# Fitting a minibinder to a bacterial DUF3135 domain

The chemical problem at this site on a bacterial DUF3135 domain-containing protein was its mixed surface. Aromatic and aliphatic side chains lay among glutamines and arginines, so a binder had to cover greasy patches without leaving polar groups buried and unpaired.

Target sequence: MTRELNSLLARLDDVVERMPDCFNTYEFAQKLALQHQREFFAAGHSLAEQEGRLLRVLHQKIAEALASSDAVIEGALLPCVTPWGEKATSPRWHRKH

Starting 68-residue minibinder: SLKERELRALLAESREVAQEFINIIKKEKNPKLKQQLIDIVKMFIGMMKGLNPLVAEIQKERLKQVEN

Predicted complex (target, then binder):
Amino acid sequence: MTRELNSLLARLDDVVERMPDCFNTYEFAQKLALQHQREFFAAGHSLAEQEGRLLRVLHQKIAEALASSDAVIEGALLPCVTPWGEKATSPRWHRKH
Amino acid sequence: SLKERELRALLAESREVAQEFINIIKKEKNPKLKQQLIDIVKMFIGMMKGLNPLVAEIQKERLKQVEN
């Protein structure tokens, strides 16, 4: 885990508070990137040096952080469409109240 | 309003950050790493379309200038 990725994921619970009641991993990644743009690009740059799986690894690490967060509940794995129009699969995350 | 001010700040930041990263891509010599950095910017531009389609189109045009 790079230092830059750790710095980005330290923002996770702050971003959860700004999410709607339900969201998928890709909607969360969008909000995280928009709210913490410099940290997002720094994390992506650091991961790009590791080899050949950058966006998949980034989204996987975000999902792992969500699964470990006390701020959300992991729901069923469901098909979805990413904010950039691709078909994908993601847990349905529920924000705790 | 405070939400309008926050959105303007995010959009202004996005122009600066995207340009800085595109400049890094322009200098990158490793074609595999360069393509991965391009993919990050493409994803970010896609995310911006919902907030400001005009900014997203400007950044997309800048990105094309560094693609082979």

All structures and binding effects described here came from computer prediction, and none from the bench. Each mutant was made from the best binder so far, called the parent sequence. Residues belong to the binder unless marked as the target's.

## 1. Glycine 46 to glutamate

Predicted affinity following this edit turned out much higher, and the mutant became the parent sequence. In helix 2, Glu46 only grazed target Pro83, as glycine had, so its own contacts did not explain the gain. Glutamate may have steadied the helix, since glycine forms helices poorly. Elsewhere, Phe44 gained contact with target Phe40 and Met47 with target Ala29, while helix 1 rearranged around target Gln37.

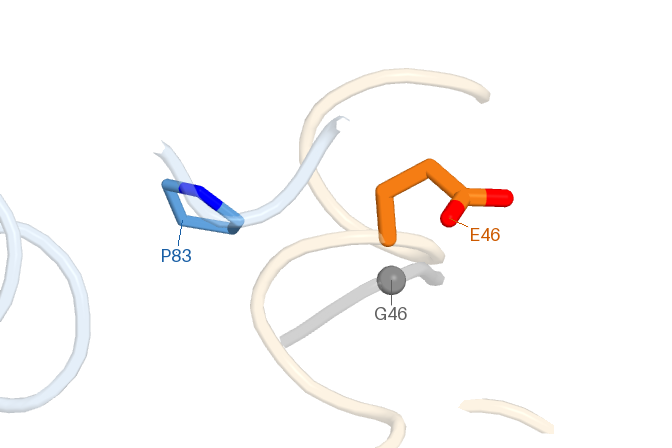
Glycine 46 to glutamate beside target Pro83, with the old side chain gray, the new one orange and target residues blue. Here and below, any dashes link polar atoms that lie close in one sampled model; the text follows the consensus of the predictions, so the two can differ.

## 2. Glutamate 6 to lysine and glutamine 59 to tyrosine

This pair was predicted to be probably indistinguishable from the parent sequence and was dropped. Position 6 in helix 1 made no lasting target contact with either charge. In helix 3, Tyr59 kept glutamine's packing against target Phe41 and added a hydrogen bond to target Gln37, without evident benefit.

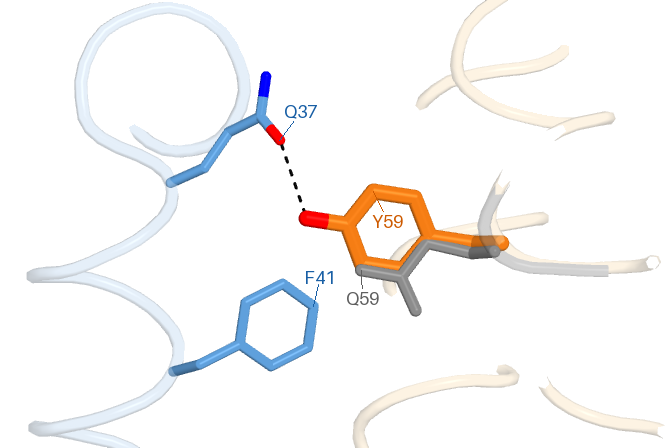
Glutamine 59 to tyrosine, with target Gln37 and Phe41.

## 3. Leucine 10 to histidine and asparagine 52 to leucine

For this mutant, predicted affinity declined sharply, and it was discarded. Leu10 in helix 1 and Asn52 in a loop had both rested against target Leu34. The mutant could not be placed reliably on the target, leaving no new contacts to interpret. Polar histidine may have suited that patch poorly, or leucine may have disturbed the loop, but neither edit was tested alone.

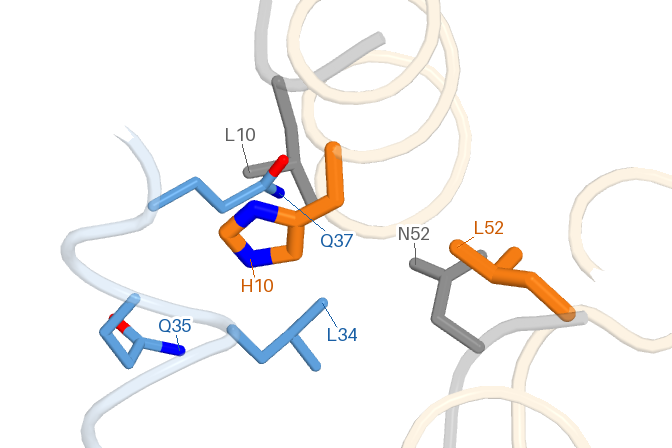
Leucine 10 to histidine and asparagine 52 to leucine, with target Leu34, Gln35 and Gln37.

## 4. Glutamine 36 to lysine

This helix 2 edit seemed inconsequential for modelled binding and was not kept. Lysine leaned on target Ala48 just as glutamine had, and its charge found no partner.

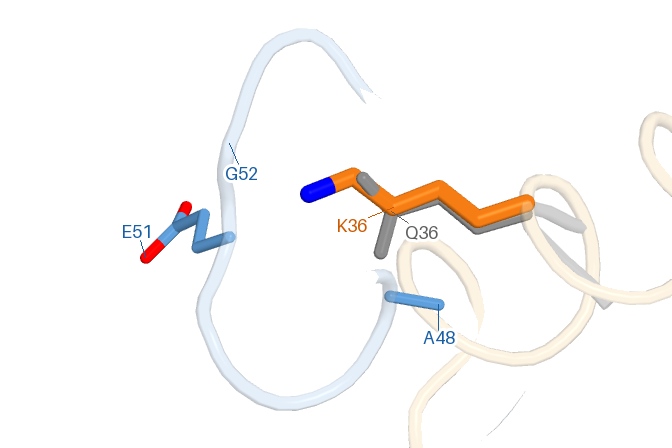
Glutamine 36 to lysine, with target Ala48, Glu51 and Gly52.

## 5. Methionine 47 to leucine

Computed affinity after this edit turned out far lower, so methionine stayed. From helix 2, Met47 had reached target Ala29, Gln30, Phe40 and Pro83, whereas leucine retained only target Gln30 and Pro83. Phe44 also lost target Phe40, and Met48 lost target Gln30. The pocket probably needed methionine's long, flexible chain, which shorter, branched leucine could not mimic.

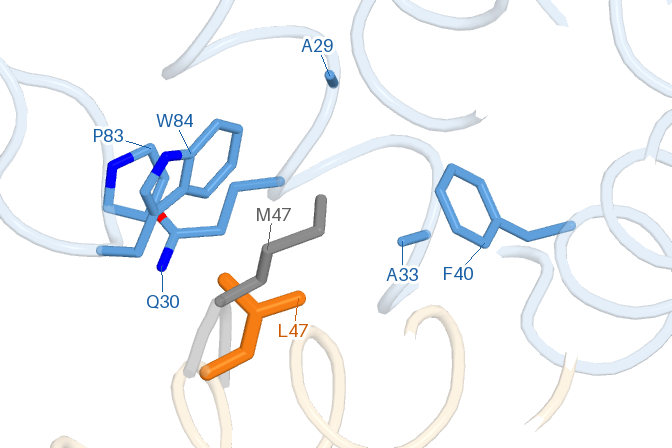
Methionine 47 to leucine, with target Ala29, Gln30, Phe40 and Pro83.

## 6. Glutamate 6 to lysine and isoleucine 40 to phenylalanine

The prediction flagged this pair as probably tighter than the parent sequence, and both edits were carried forward. Position 6 again had no steady partner. In helix 2, Ile40 had touched target Phe41, Gly44 and Leu54; the larger ring kept these and added target Phe40, Leu55 and Leu58. Met47 also gained a backbone hydrogen bond to target Gln30. Fuller hydrophobic coverage was a plausible cause, although the ring was never introduced alone.

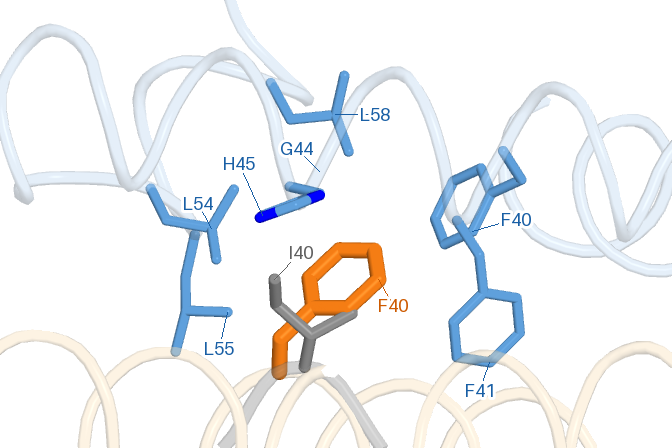
Isoleucine 40 to phenylalanine, with target Phe40, Phe41, Leu54, Leu55 and Leu58.

## 7. Asparagine 52 to glutamine

For this loop mutant, predicted affinity held steady, and asparagine stayed. Gln52 lost contact with target Leu34, and Glu16 lost its salt bridge to target Arg38. New helix 1 contacts with target Gln37 may have compensated.

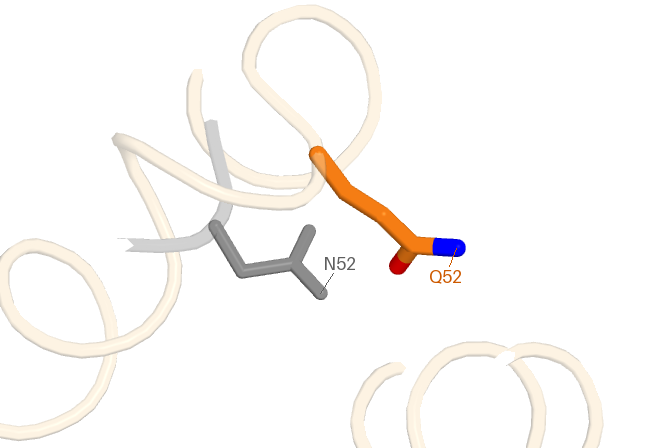
Asparagine 52 to glutamine, with the old binder overlaid on the new pose and no target residue near enough to draw.

## 8. Isoleucine 24 to valine

Trimming this helix 1 side chain appeared to make no difference to predicted binding, and the edit was dropped. Valine still reached target His45, suggesting that isoleucine's extra carbon was dispensable.

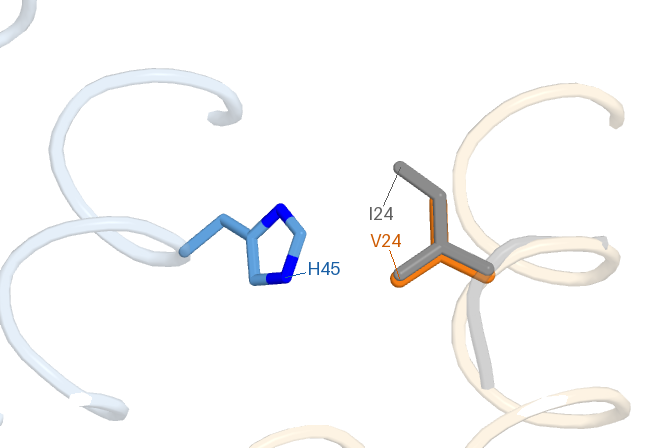
Isoleucine 24 to valine, with target His45.

## 9. Isoleucine 24 to leucine

Modelled affinity came out unchanged, and isoleucine remained. Leucine also lay against target His45, so this contact seemed indifferent to where the chain branched.

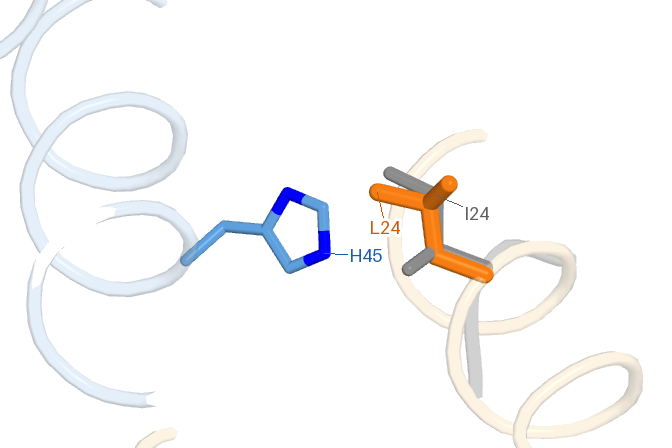
Isoleucine 24 to leucine, with target His45.

## 10. Leucine 10 to valine

This mutant was expected to bind about as well as the parent sequence and was set aside. Leucine had packed against target Leu34, while valine only brushed target Leu34 and Gln37. Binder Phe40 also lost target Leu58. Close packing at position 10 was apparently not essential.

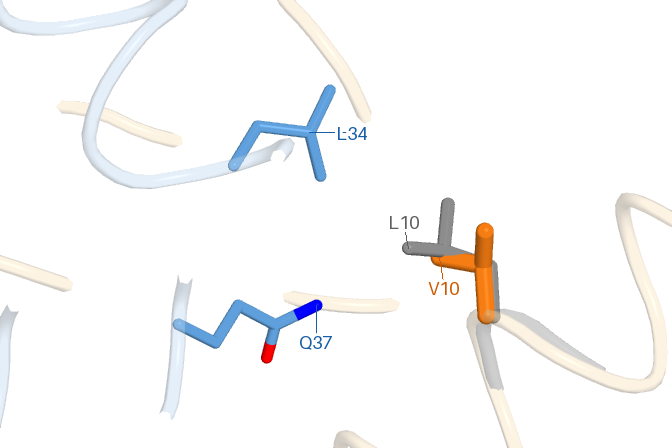
Leucine 10 to valine, with target Leu34 and Gln37.

## 11. Methionine 43 to aspartate

For this helix 2 mutant, predicted affinity improved, and it became the parent sequence. Aspartate preserved methionine's contacts with target Leu55 and Trp84, adding a salt bridge to target Arg53 and a hydrogen bond to that tryptophan. A carboxylate probably suited this edge of the hydrophobic patch because a positive charge and a hydrogen bond donor both lay within reach. Gln36 also gained a hydrogen bond to the backbone of target Gln50, and Met47 exchanged target Ala29 for target Leu55.

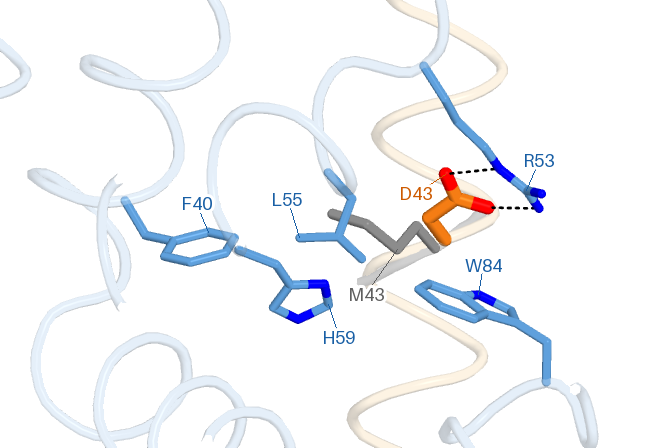
Methionine 43 to aspartate, with target Arg53, Leu55 and Trp84.

## 12. Glutamate 13 to aspartate

This helix 1 edit seemed neutral for computed binding and was not adopted. Glutamate had only skimmed target Gln37 and Arg38, while aspartate formed a salt bridge with that arginine. The pairing may have merely repaid the cost of taking water from the charges.

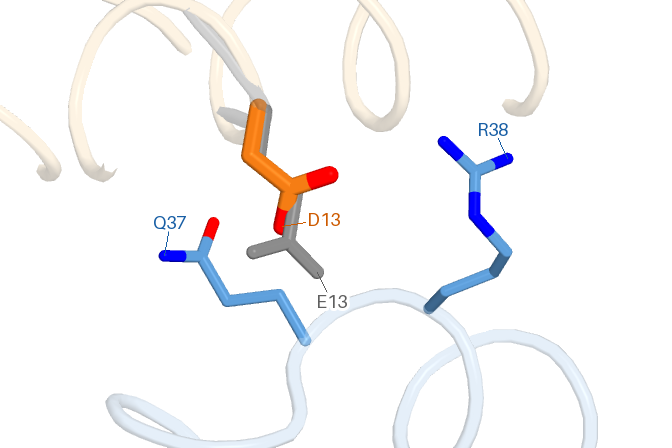
Glutamate 13 to aspartate, with target Gln37 and Arg38.

## 13. Isoleucine 24 to serine

Predicted affinity following this edit turned out unchanged, and the parent sequence stood. Small, polar serine nearly lost touch with target His45, and some helix 2 contacts shifted. Together with the valine and leucine results, this suggested that position 24 contributed little.

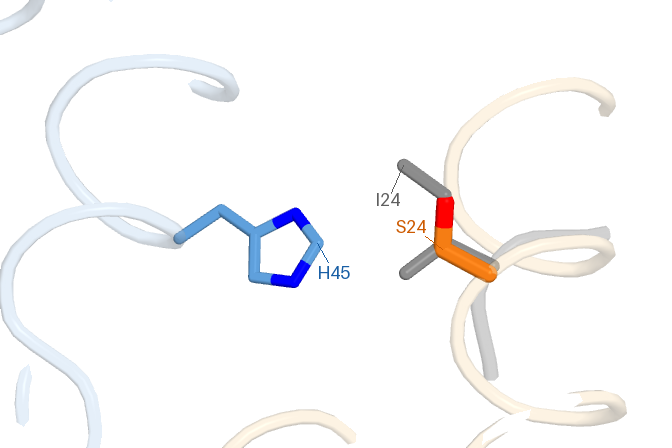
Isoleucine 24 to serine, with target His45.

## 14. Glutamate 13 to serine and methionine 48 to histidine

The prediction put this pair probably level with the parent sequence, so neither edit was kept. Ser13 gave up glutamate's faint contacts. In helix 2, His48 retained methionine's packing on target Gln30 and Leu34, adding target Ala33 and a hydrogen bond to that glutamine's backbone. Met47 lost target Phe40 and Leu51 lost target Leu34, possibly cancelling any gain.

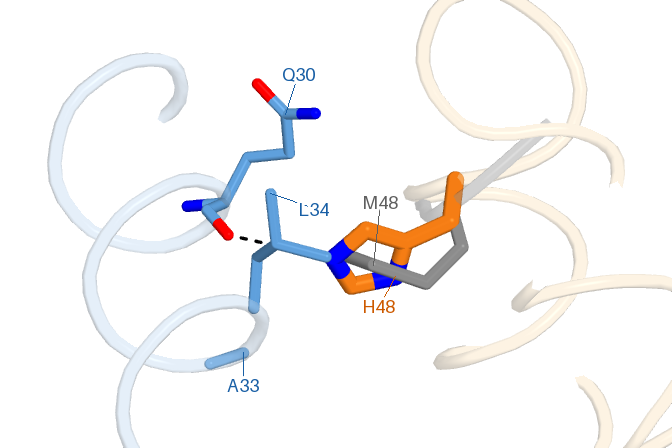
Methionine 48 to histidine, with target Gln30, Ala33 and Leu34.

## 15. Glutamine 36 to lysine and phenylalanine 40 to isoleucine

For this mutant, computed affinity held steady, and it was not retained. Lys36 kept glutamine's hydrogen bonds to the target backbone at Gln50 and Gly52 and added one at target Ala48. Ile40 lost the ring's contacts with target Phe41, Gly44 and Leu58. Lysine may have offset that loss, or the ring may have mattered less than mutant 6 suggested, at least with Asp43 present.

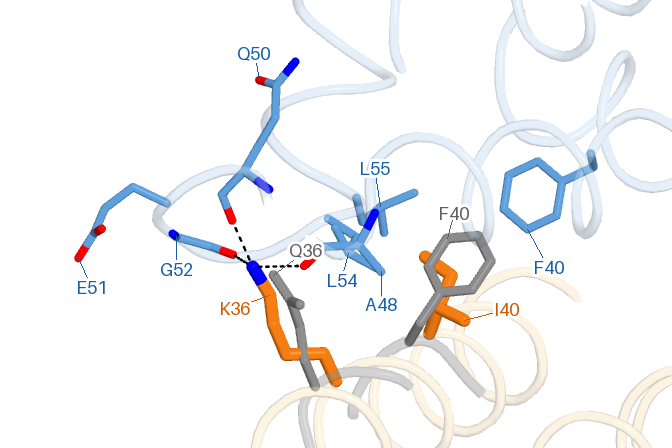
Glutamine 36 to lysine and phenylalanine 40 to isoleucine, with target Phe40, Ala48, Gln50, Gly52 and Leu54.

## 16. Glutamine 36 to lysine and glutamine 59 to tyrosine

Together, these edits seemed inconsequential for predicted binding and were dropped. Lys36 again added a hydrogen bond to the backbone of target Ala48, and Tyr59 added one to target Gln37. Meanwhile, Val17 lost target Phe41 and Met47 lost its backbone hydrogen bond to target Gln30, so gains and losses may have balanced.

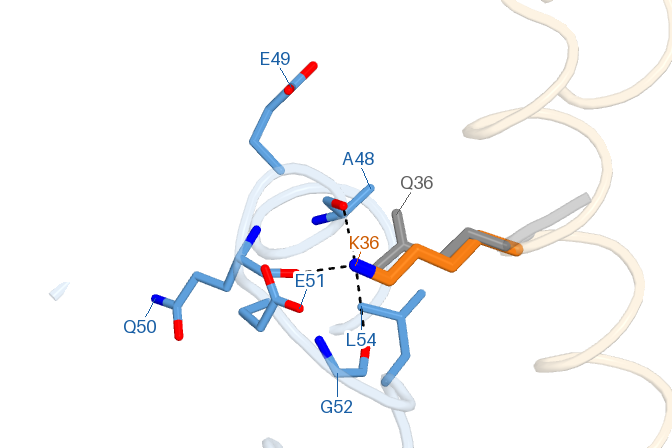
Glutamine 36 to lysine, with target Ala48, Gln50, Gly52 and Leu54.

## 17. Glutamate 13 to glutamine

Modelled affinity after removing this charge was unchanged, and glutamate stayed. Of its glancing contacts with target Gln37 and Arg38, glutamine kept only the latter. As with aspartate and serine, the identity of residue 13 appeared unimportant.

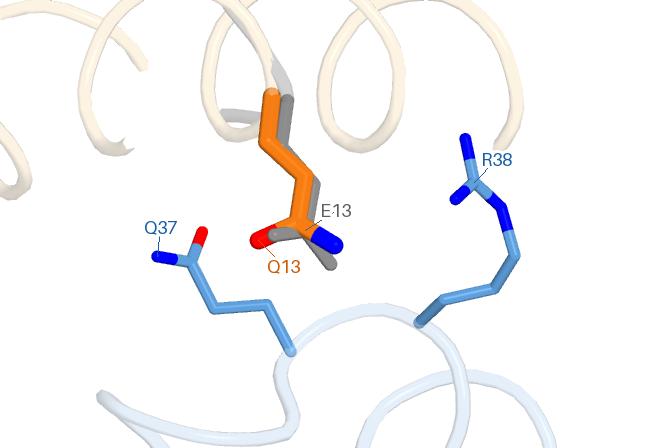
Glutamate 13 to glutamine, with target Gln37 and Arg38.

## What the target wanted from a binder

The best design was mutant 11, predicted to bind far better than the start. It combined glutamate 6 to lysine, isoleucine 40 to phenylalanine, methionine 43 to aspartate and glycine 46 to glutamate.

Final sequence: SLKERKLRALLAESREVAQEFINIIKKEKNPKLKQQLIDFVKDFIEMMKGLNPLVAEIQKERLKQVEN

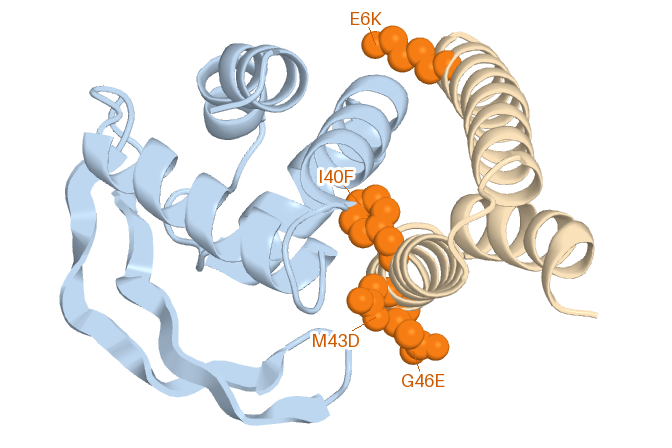
The final complex, with the target pale blue, the binder pale orange and side chains that differ from the start as orange spheres.

The predictions favored an interface carried by helix 2. That meant flexible methionine at 47, aspartate at 43 beside target Arg53 and Trp84, and glutamate rather than glycine at 46, which ended up against the same tryptophan. Hydrophobic residues at 40 and 44 covered target Phe40 and Phe41, though the need for a ring at binder position 40 remained uncertain. Helix 1 added packing through Val17 and Phe21 and paired Glu16 and Glu20 with target Arg38, but those positions were never edited.

The edits at 13 and 24, and extra hydrogen bonds from 36, 48 or 59, brought no predicted gain in the combinations tried. The predictions argued against leucine at 47, and against combining histidine at 10 with leucine at 52.